Substitutions in a minibinder against a PilZ domain-containing protein

The target is a PilZ domain-containing protein from Gammaproteobacteria.

Target sequence: MWRDYDEKRDFRRMALDTRIQCKDLASGETFYGHAQDLSSQGLSIDTDREFAPGARLEVRIVPEKALVPPLYAAVEVVRVEPAANGQGYNLGVRILEHKS

Starting binder sequence: EREVERYLLELAGVGPDEVDAQLERLIAALRREDPSISDRQARRIRRRLRRHWRFLYRILGGRPEHRPATYAILYIALVEELQ

This is the structural model for those sequences.
């Protein structure tokens, strides 16, 4: 099953571990999330906020080292599930565009 | 910053025949911006970004409409290695 190959670096899912700042584009409210993995279904984000599929968010990453400019990306929520640890939500998002 | 960003954007848009060359351009730009990047760290960055690039190419097919997603994921992977 899917878990059997986590030890061998699964090519169906890639682990990430990045704290991100998010903005709900409908309300303008900001919140934090944590990018967890990438799969064929998109980017996975853990957060305390619940959103319905179709919601639009902006993801912002400001690197500690100024080797690259901050990333701003518009994303759309396509999936919402309870977080694996039982606290908060896991959002599946697809990346629509980014500001370079 | 701008040079690294440009090479990372181009990496998101290359095909399989160009990916290794583009990775070397990106690594060189990173080391120009931060000369403290060791050979070992450069090898880790190259290996990770190549692995993520191959995964993204397989699942997204190299289509132009997926380039923003490819860029964002490669960006995240790079930032994680630089921490």
């Amino acid at each position: 099953m899917w878990r059997d190959y986590d030890e061998k670096r699964d090519f169906r899912r890639m682990a990430l571990d990045t704290r991100i700042q998010c903005k709900d584009l409908a309300s303008g409210e900001t919140f934090y999330g944590h990018a967890q993995d990438l799969s064929s279904q998109g980017l996975s984000i853990d957060t305390d906020r619940e959103f319905a599929p179709g919601a639009r968010l902006e993801v912002r990453i400001v690197p500690e080292k100024a080797l690259v400019p901050p990333l701003y990306a518009a994303v759309e929520v396509v999936r919402v599930e309870p977080a694996a640890n039982g606290q908060g939500y896991n959002l599946g998002v697809r990346i629509l565009e980014h500001k370079s | 910053e701008r040079e690294v960003e440009r090479y990372l954007l181009e990496l998101a848009g290359v095909g399989p025949d160009e990916v290794d060359a583009q990775l070397e351009r990106l690594i060189a730009a990173l080391r120009r911006e931060d000369p403290s990047i060791s050979d070992r760290q450069a090898r880790r960055i190259r290996r990770r970004l190549r692995r993520h690039w191959r995964f993204l190419y397989r699942i997204l097919g190299g289509r132009p409409e997926h380039r923003p997603a490819t860029y964002a994921i490669l960006y995240i992977a790079l930032v994680e290695e630089l921490q």

All structures and binding effects described here are computed predictions, not experimental observations.

Trial 1. The starting binder, which is the first template, receives Pro68Ser/Tyr71Asn/Ala72Leu in helix 4. Pro68 rests on target Glu97 and His98, Tyr71 on Leu71 and His98, and Ala72 on Ile95. The variant is likely a far poorer binder than the template. It has no reliable pose; lost ring packing or crowding by leucine could be responsible.

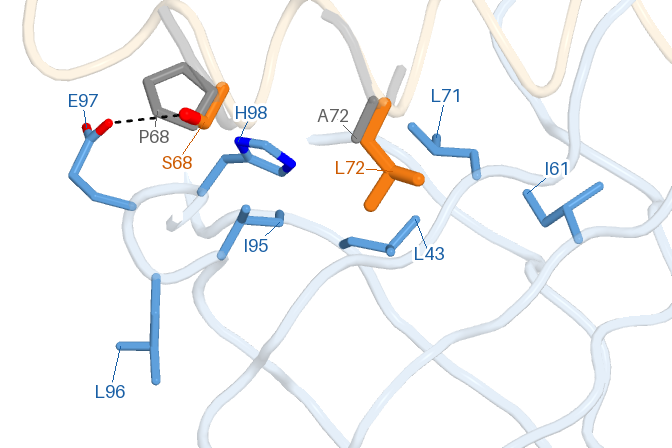
Ala72Leu and Pro68Ser near target Ile95, Glu97 and His98, with old side chains gray, new ones orange and target residues blue. Throughout, dashed lines are the polar contacts of just the one model drawn; the text follows the consensus of the predictions, so the two can differ.

Trial 2. The binder is changed by Arg48Asp/Tyr71Arg/Glu80Gln. Arg48 grazes target Ala15 and Leu16, Tyr71 covers Leu71 and His98, and Glu80 lies against Leu16 and Asp17, hydrogen-bonding to Thr18 and the Asp17 backbone. The predicted outcome is a large decline. Placement is uncertain, and the three charge changes cannot be separated.

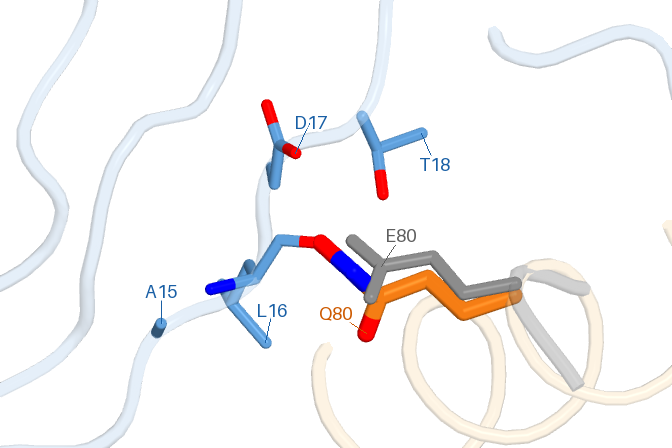
Glu80Gln beside target Leu16, Asp17 and Thr18.

Trial 3. Arg58Phe/Tyr71His/Glu80Gln alters the same two helix 4 contacts, along with Arg58, which brushes target Arg12. If tested, it should come out behind the template. No dependable pose emerges. Histidine retains a ring at binder position 71, which may soften the loss, but the accompanying substitutions cloud the comparison.

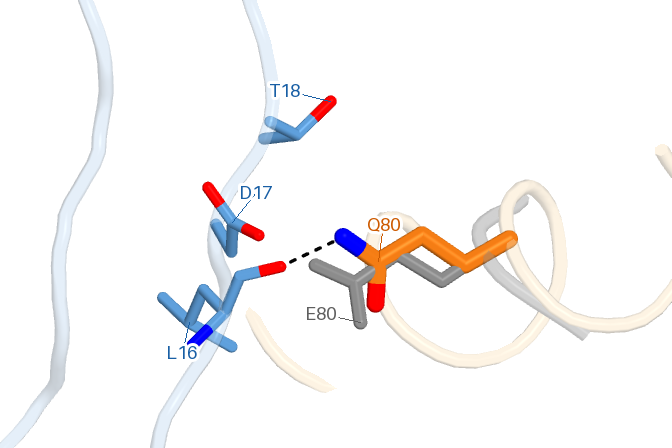
Glu80Gln with target Leu16, Asp17 and Thr18.

Trial 4. In Glu1Tyr/Phe55His/Ala69Val, the original Glu1 lies along the target loop from Ala66 to Pro69, Phe55 contacts Arg12, Met14, Leu38 and Ser39, and Ala69 meets Ile95. This is likely a poorer binder than the template. With its position unresolved, no contact explains the loss.

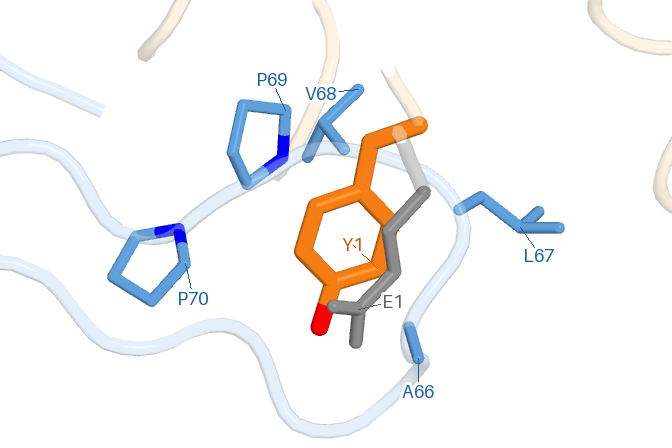
Glu1Tyr along target Ala66 to Pro70.

Trial 5. A single change is made to binder helix 4: Ile76Leu. Ile76 sits against target Leu16, Thr18 and Ile61. The computed outcome is a decline. Leucine keeps Leu16 and Ile61 but trades Thr18 for Leu43. Binder Tyr75 gains target Pro69, while Glu80 loses its hydrogen bond to Thr18, Val4 leaves Val68, and Phe55 leaves Ser39. Both side chains are equally large and nonpolar, so branching probably matters here.

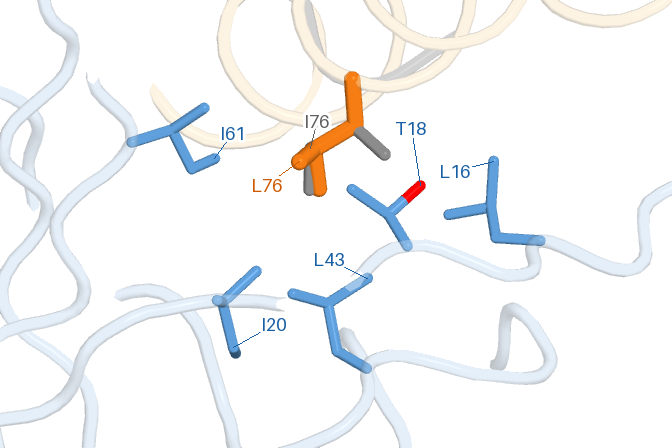
Ile76Leu among target Leu16, Thr18, Leu43 and Ile61.

Trial 6. Phe55Leu/Ile76Arg replaces the binder ring over target Met14 and Leu38 and the side chain between Leu16 and Ile61. It should finish far behind the template. The model cannot place it reliably. Burying arginine among nonpolar residues is a plausible cost, though it is not tested alone.

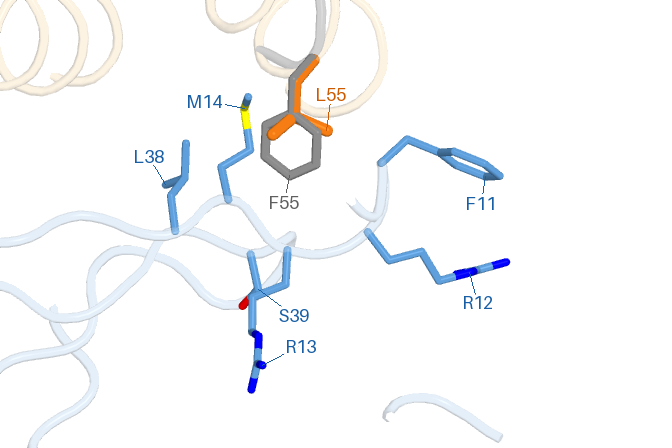
Phe55Leu, overlaid on the template pose, near target Arg12, Met14 and Leu38.

Trial 7. Phe55Met/Ala69Arg/Tyr71Ile affects the binder residues facing target Met14 and Leu38, Ile95, and Leu71 and His98, respectively. The result is likely a much poorer binder. Its pose is undetermined; a long, charged side chain may fit badly where alanine meets Ile95.

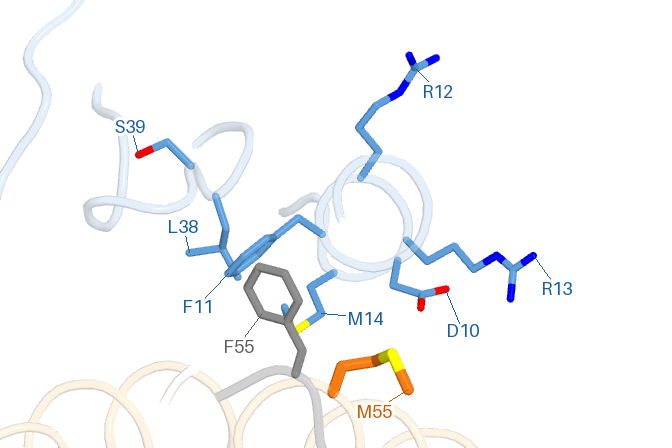
Phe55Met near target Arg12, Met14, Leu38 and Ser39.

Trial 8. The next change is Glu1Val/Asp34Ser/Ala69Val. Binder Glu1 touches target Ala66 to Pro69, Asp34 forms a salt bridge with Lys65 and touches Leu67, and Ala69 faces Ile95. Binding is predicted to decline. No trustworthy pose results, but serine cannot supply the charge for that bridge, which may contribute.

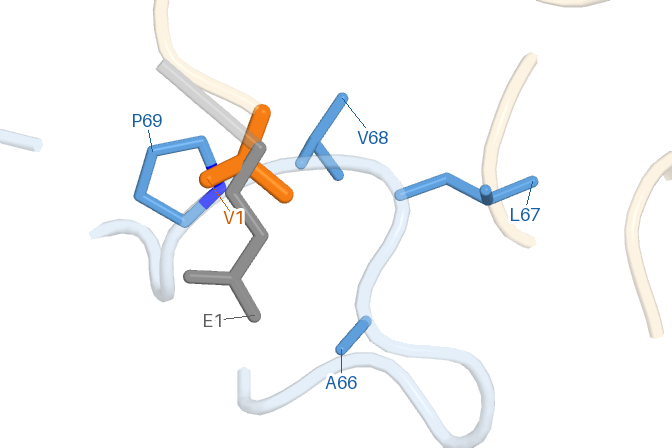
Glu1Val beside target Ala66 to Pro69.

Trial 9. Glu1Pro changes only the binder's first residue, which runs along target Ala66, Leu67, Val68 and Pro69. It should come out ahead of the template. Proline contacts just Val68 and Pro69, and its compact ring probably suits this nonpolar loop better than a flexible carboxylate does. This variant becomes the template.

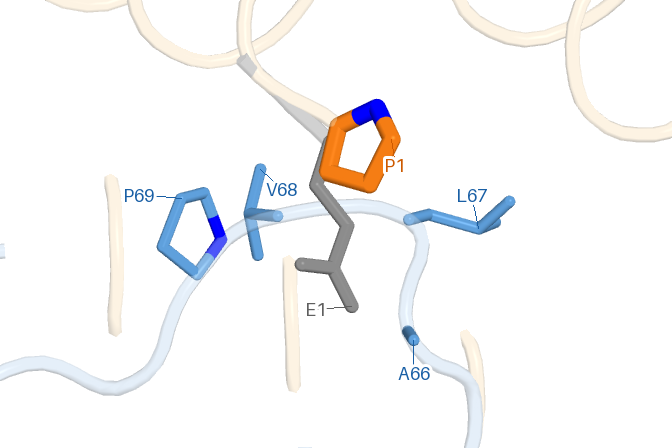
Glu1Pro against target Val68 and Pro69.

Trial 10. Ile37Leu/Leu82Lys involves two binder neighbors of target Leu67: Ile37 skims it and Leu82 packs against it. The variant is likely a poorer binder than the template. Leu37 makes no lasting contact. Lys82 still reaches Leu67 but brings positive charge close to target Lys65, and binder Asp34 loses both its salt bridge and its Leu67 contact. Repulsion is a reasonable explanation.

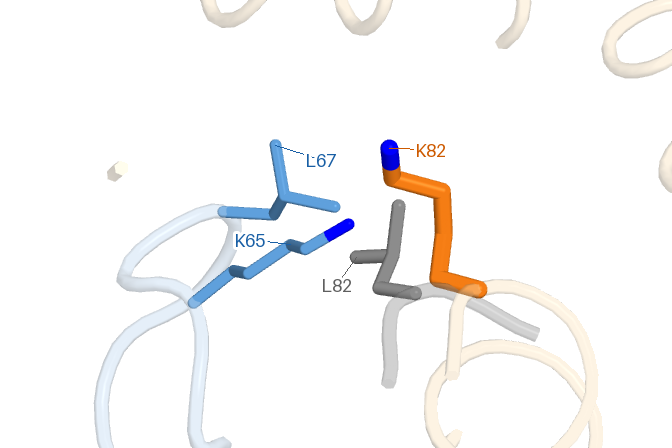
Leu82Lys near target Lys65 and Leu67.

Trial 11. The binder receives Asp34Tyr/Arg48Ser. Asp34 pairs with target Lys65 and touches Leu67, while Arg48 only grazes Ala15 and Leu16. The predicted outcome is a steep decline. The pose is unreliable, and removal of the charge partner for Lys65 is again a suspect.

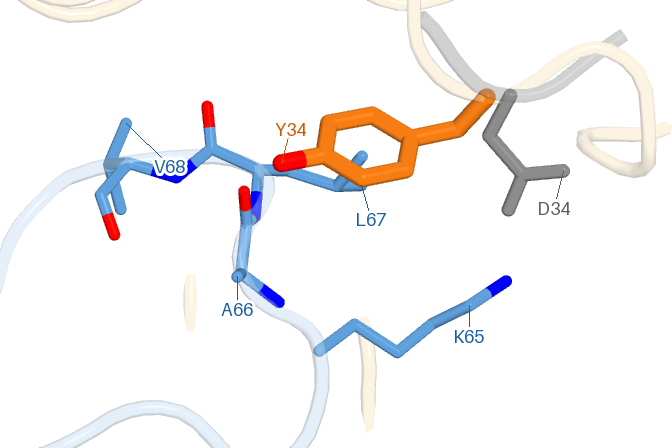
Asp34Tyr, overlaid on the template pose, beside target Lys65 and Leu67.

Trial 12. Pro68Ala changes a binder residue that, in this template, lightly touches the target strand from Ile95 to His98. It should come out level with the template. Alanine rests on Glu97, suggesting that the proline ring is dispensable. The template keeps Pro68.

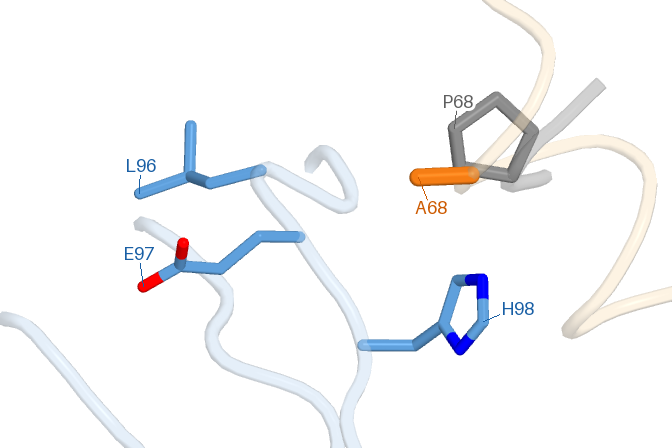
Pro68Ala beside target Leu96, Glu97 and His98.

Trial 13. His52Phe/Phe55Ala/Ile59Arg remodels binder helix 3, where His52 contacts target Met14, Phe55 contacts Met14 and Leu38, and Ile59 skims Ser39 and Ser40. This is likely a better binder than the template. The pose shifts: Phe52 spans Phe11, Met14, Leu38 and Ser39, Ala55 grazes Ser40, and Arg59 meets Gln41. Binder Arg48 gains Met14 and both Leu56 and Ile73 gain Ser40, while Ile76 leaves Leu16 and Thr18, and Pro1 leaves Pro69. Phe52 appears to take over the aromatic role of Phe55, although no substitution is isolated. All three carry forward.

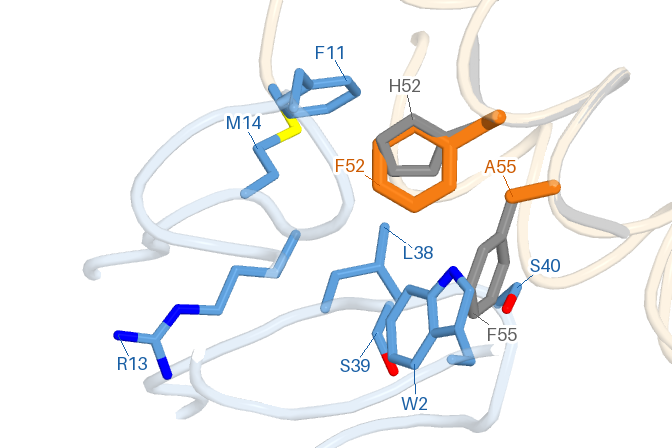
His52Phe and Phe55Ala, with the old binder overlaid on the new pose, near target Phe11, Met14, Leu38 and Ser39.

Trial 14. The change is now Val4Tyr/Asp34His/Arg58Leu. Binder Val4 packs against target Val68, Asp34 bridges to Lys65, and Arg58 brushes Trp2. The computed outcome is a large decline. Without a credible pose, the missing acid and the extra bulk beside Val68 both remain possible causes.

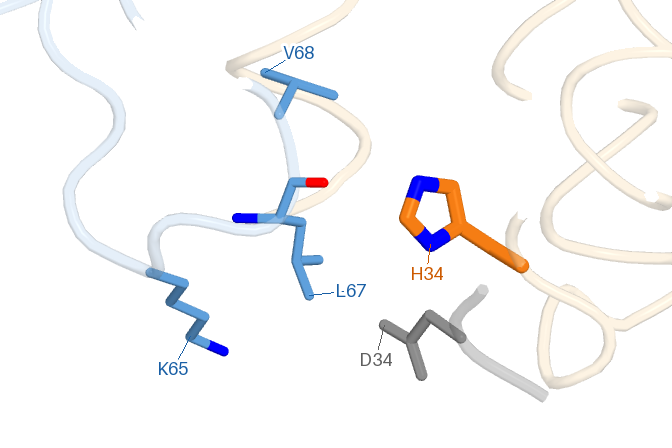
Asp34His near target Lys65, Leu67 and Val68.

Trial 15. Ala69Tyr enlarges the helix 4 residue facing target Ile95. If tested, it should fall far behind the template. Tyrosine reaches Leu38, Gly42, Leu43 and Ile95 and hydrogen-bonds to the Leu43 backbone. Binder Ile76 regains Leu16 and Glu80 bonds to the Asp17 backbone, but Phe52 loses Phe11, Ile73 loses Ser40, and Gln83 loses Glu64. The added contacts do not explain the result; the ring may disturb how the helices seat.

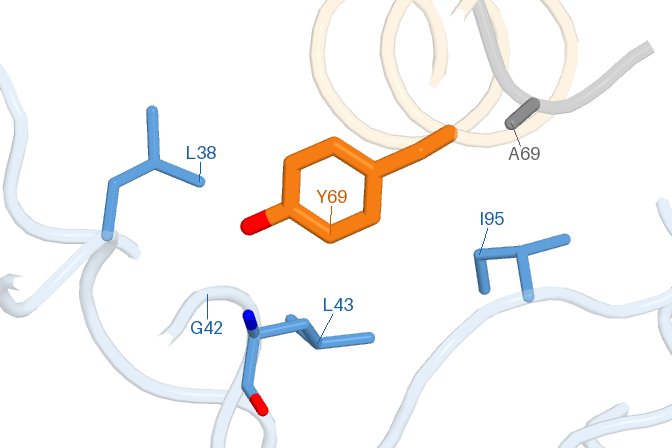
Ala69Tyr among target Leu38, Gly42, Leu43 and Ile95.

Trial 16. In Glu33Asp/Ala72Gly/Ile76Glu, the original Glu33 skims target Leu67, Ala72 meets Ile95, and Ile76 contacts Leu38 and Leu71. The variant is likely a far poorer binder. It finds no convincing pose. Glutamate would put charge on a hydrophobic surface, and glycine may loosen helix 4.

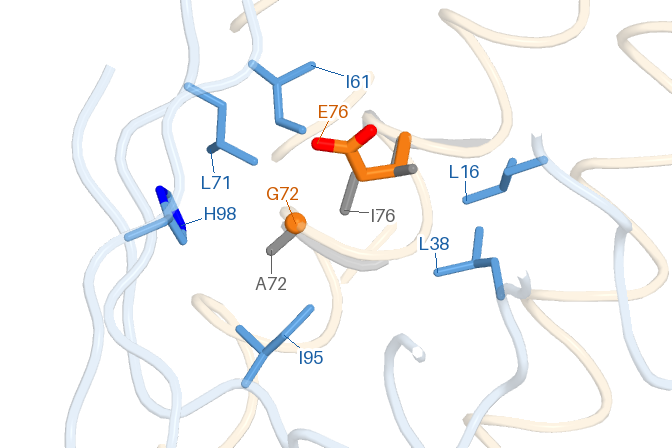
Ile76Glu and Ala72Gly, overlaid on the template pose, near target Leu38, Leu71 and Ile95.

Trial 17. The binder is changed by Glu5Arg/Arg48Ala. Glu5 touches target Pro69 and hydrogen-bonds to Ser100, while Arg48 lies against Phe11 and Met14. The predicted outcome is an improvement. Arg5 packs against Pro69 and Ser100, and Ala48 just brushes Met14. Binder Pro1 regains Pro69, Ile76 regains Leu16, and Ala77 reaches Met14, though Gln83 leaves Glu64. Arginine may suit the target's terminal carboxylate, or alanine may let helix 4 settle closer. The pair enters the template together.

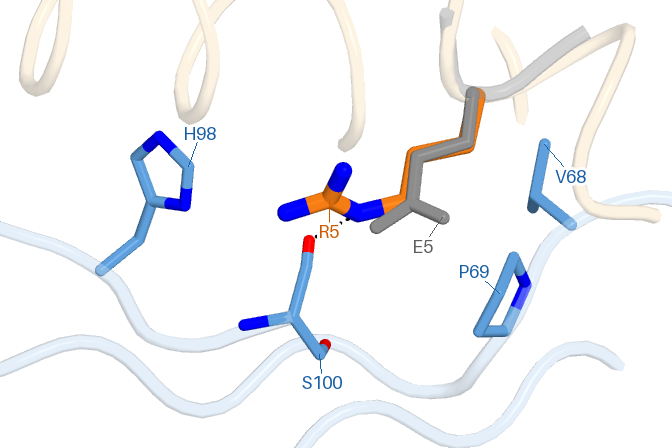
Glu5Arg beside target Pro69 and Ser100.

Trial 18. Arg5Leu/Ile37Val/Phe52Gln replaces the binder residues that contact target Pro69 and Ser100, graze Leu67, and cover Phe11, Met14, Leu38 and Ser39, respectively. It should come out far behind the template. Its placement is doubtful, and exchanging the ring at position 52 for a polar amide is a plausible cause.

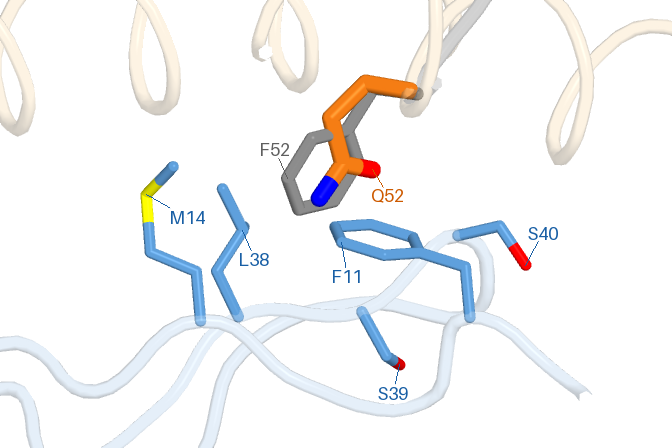
Phe52Gln, overlaid on the template pose, near target Phe11, Met14 and Leu38.

The best design is the trial 17 variant, carrying Glu1Pro/Glu5Arg/Arg48Ala/His52Phe/Phe55Ala/Ile59Arg. It has a confidently modelled interface and is predicted to bind far better than the starting binder.

Final binder sequence: PREVRRYLLELAGVGPDEVDAQLERLIAALRREDPSISDRQARRIRRALRRFWRALYRRLGGRPEHRPATYAILYIALVEELQ

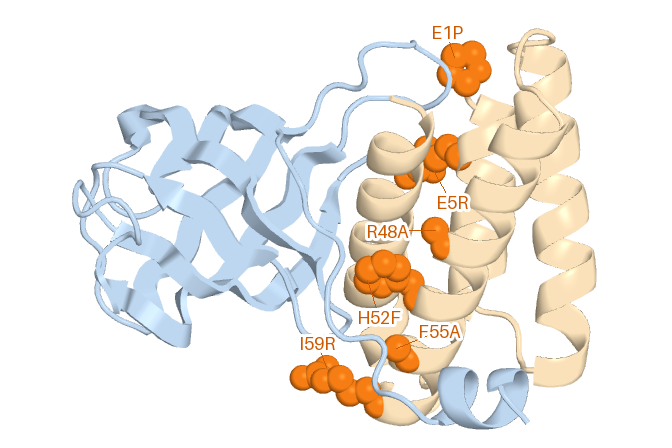
The final complex, with the target pale blue, the binder pale orange and the substituted side chains as orange spheres.

The predictions favor a largely nonpolar helix 4 laid across the target's strands. Binder Ile76 contacts target Leu16, Leu38, Ile61 and Leu71, and is preferred over leucine. Alanines at 69 and 72 face Ile95, while position 68 accepts proline or alanine. Tyr71 covers target Leu71 and His98, and every variant replacing it fares worse, though always with other substitutions. Tyr75, never varied, packs against Ile61 and Val68 and hydrogen-bonds to the backbone of target Pro69 and Leu71.

Around this core, the predictions favor an aromatic side chain over target Phe11, Met14 and Leu38, supplied by Phe52 in combination with Ala55 and Arg59. The target loop from Lys65 to Pro69 suits nonpolar residues at binder positions 1, 4, 30 and 82, with an acid at 34 for Lys65. Arg5 beside target Ser100 is favored together with Ala48. The models disfavor bulk at binder position 69 and, on the evidence of combined substitutions, charge at 76, loss of Asp34, a polar replacement for Phe52, and positive charge near target Lys65.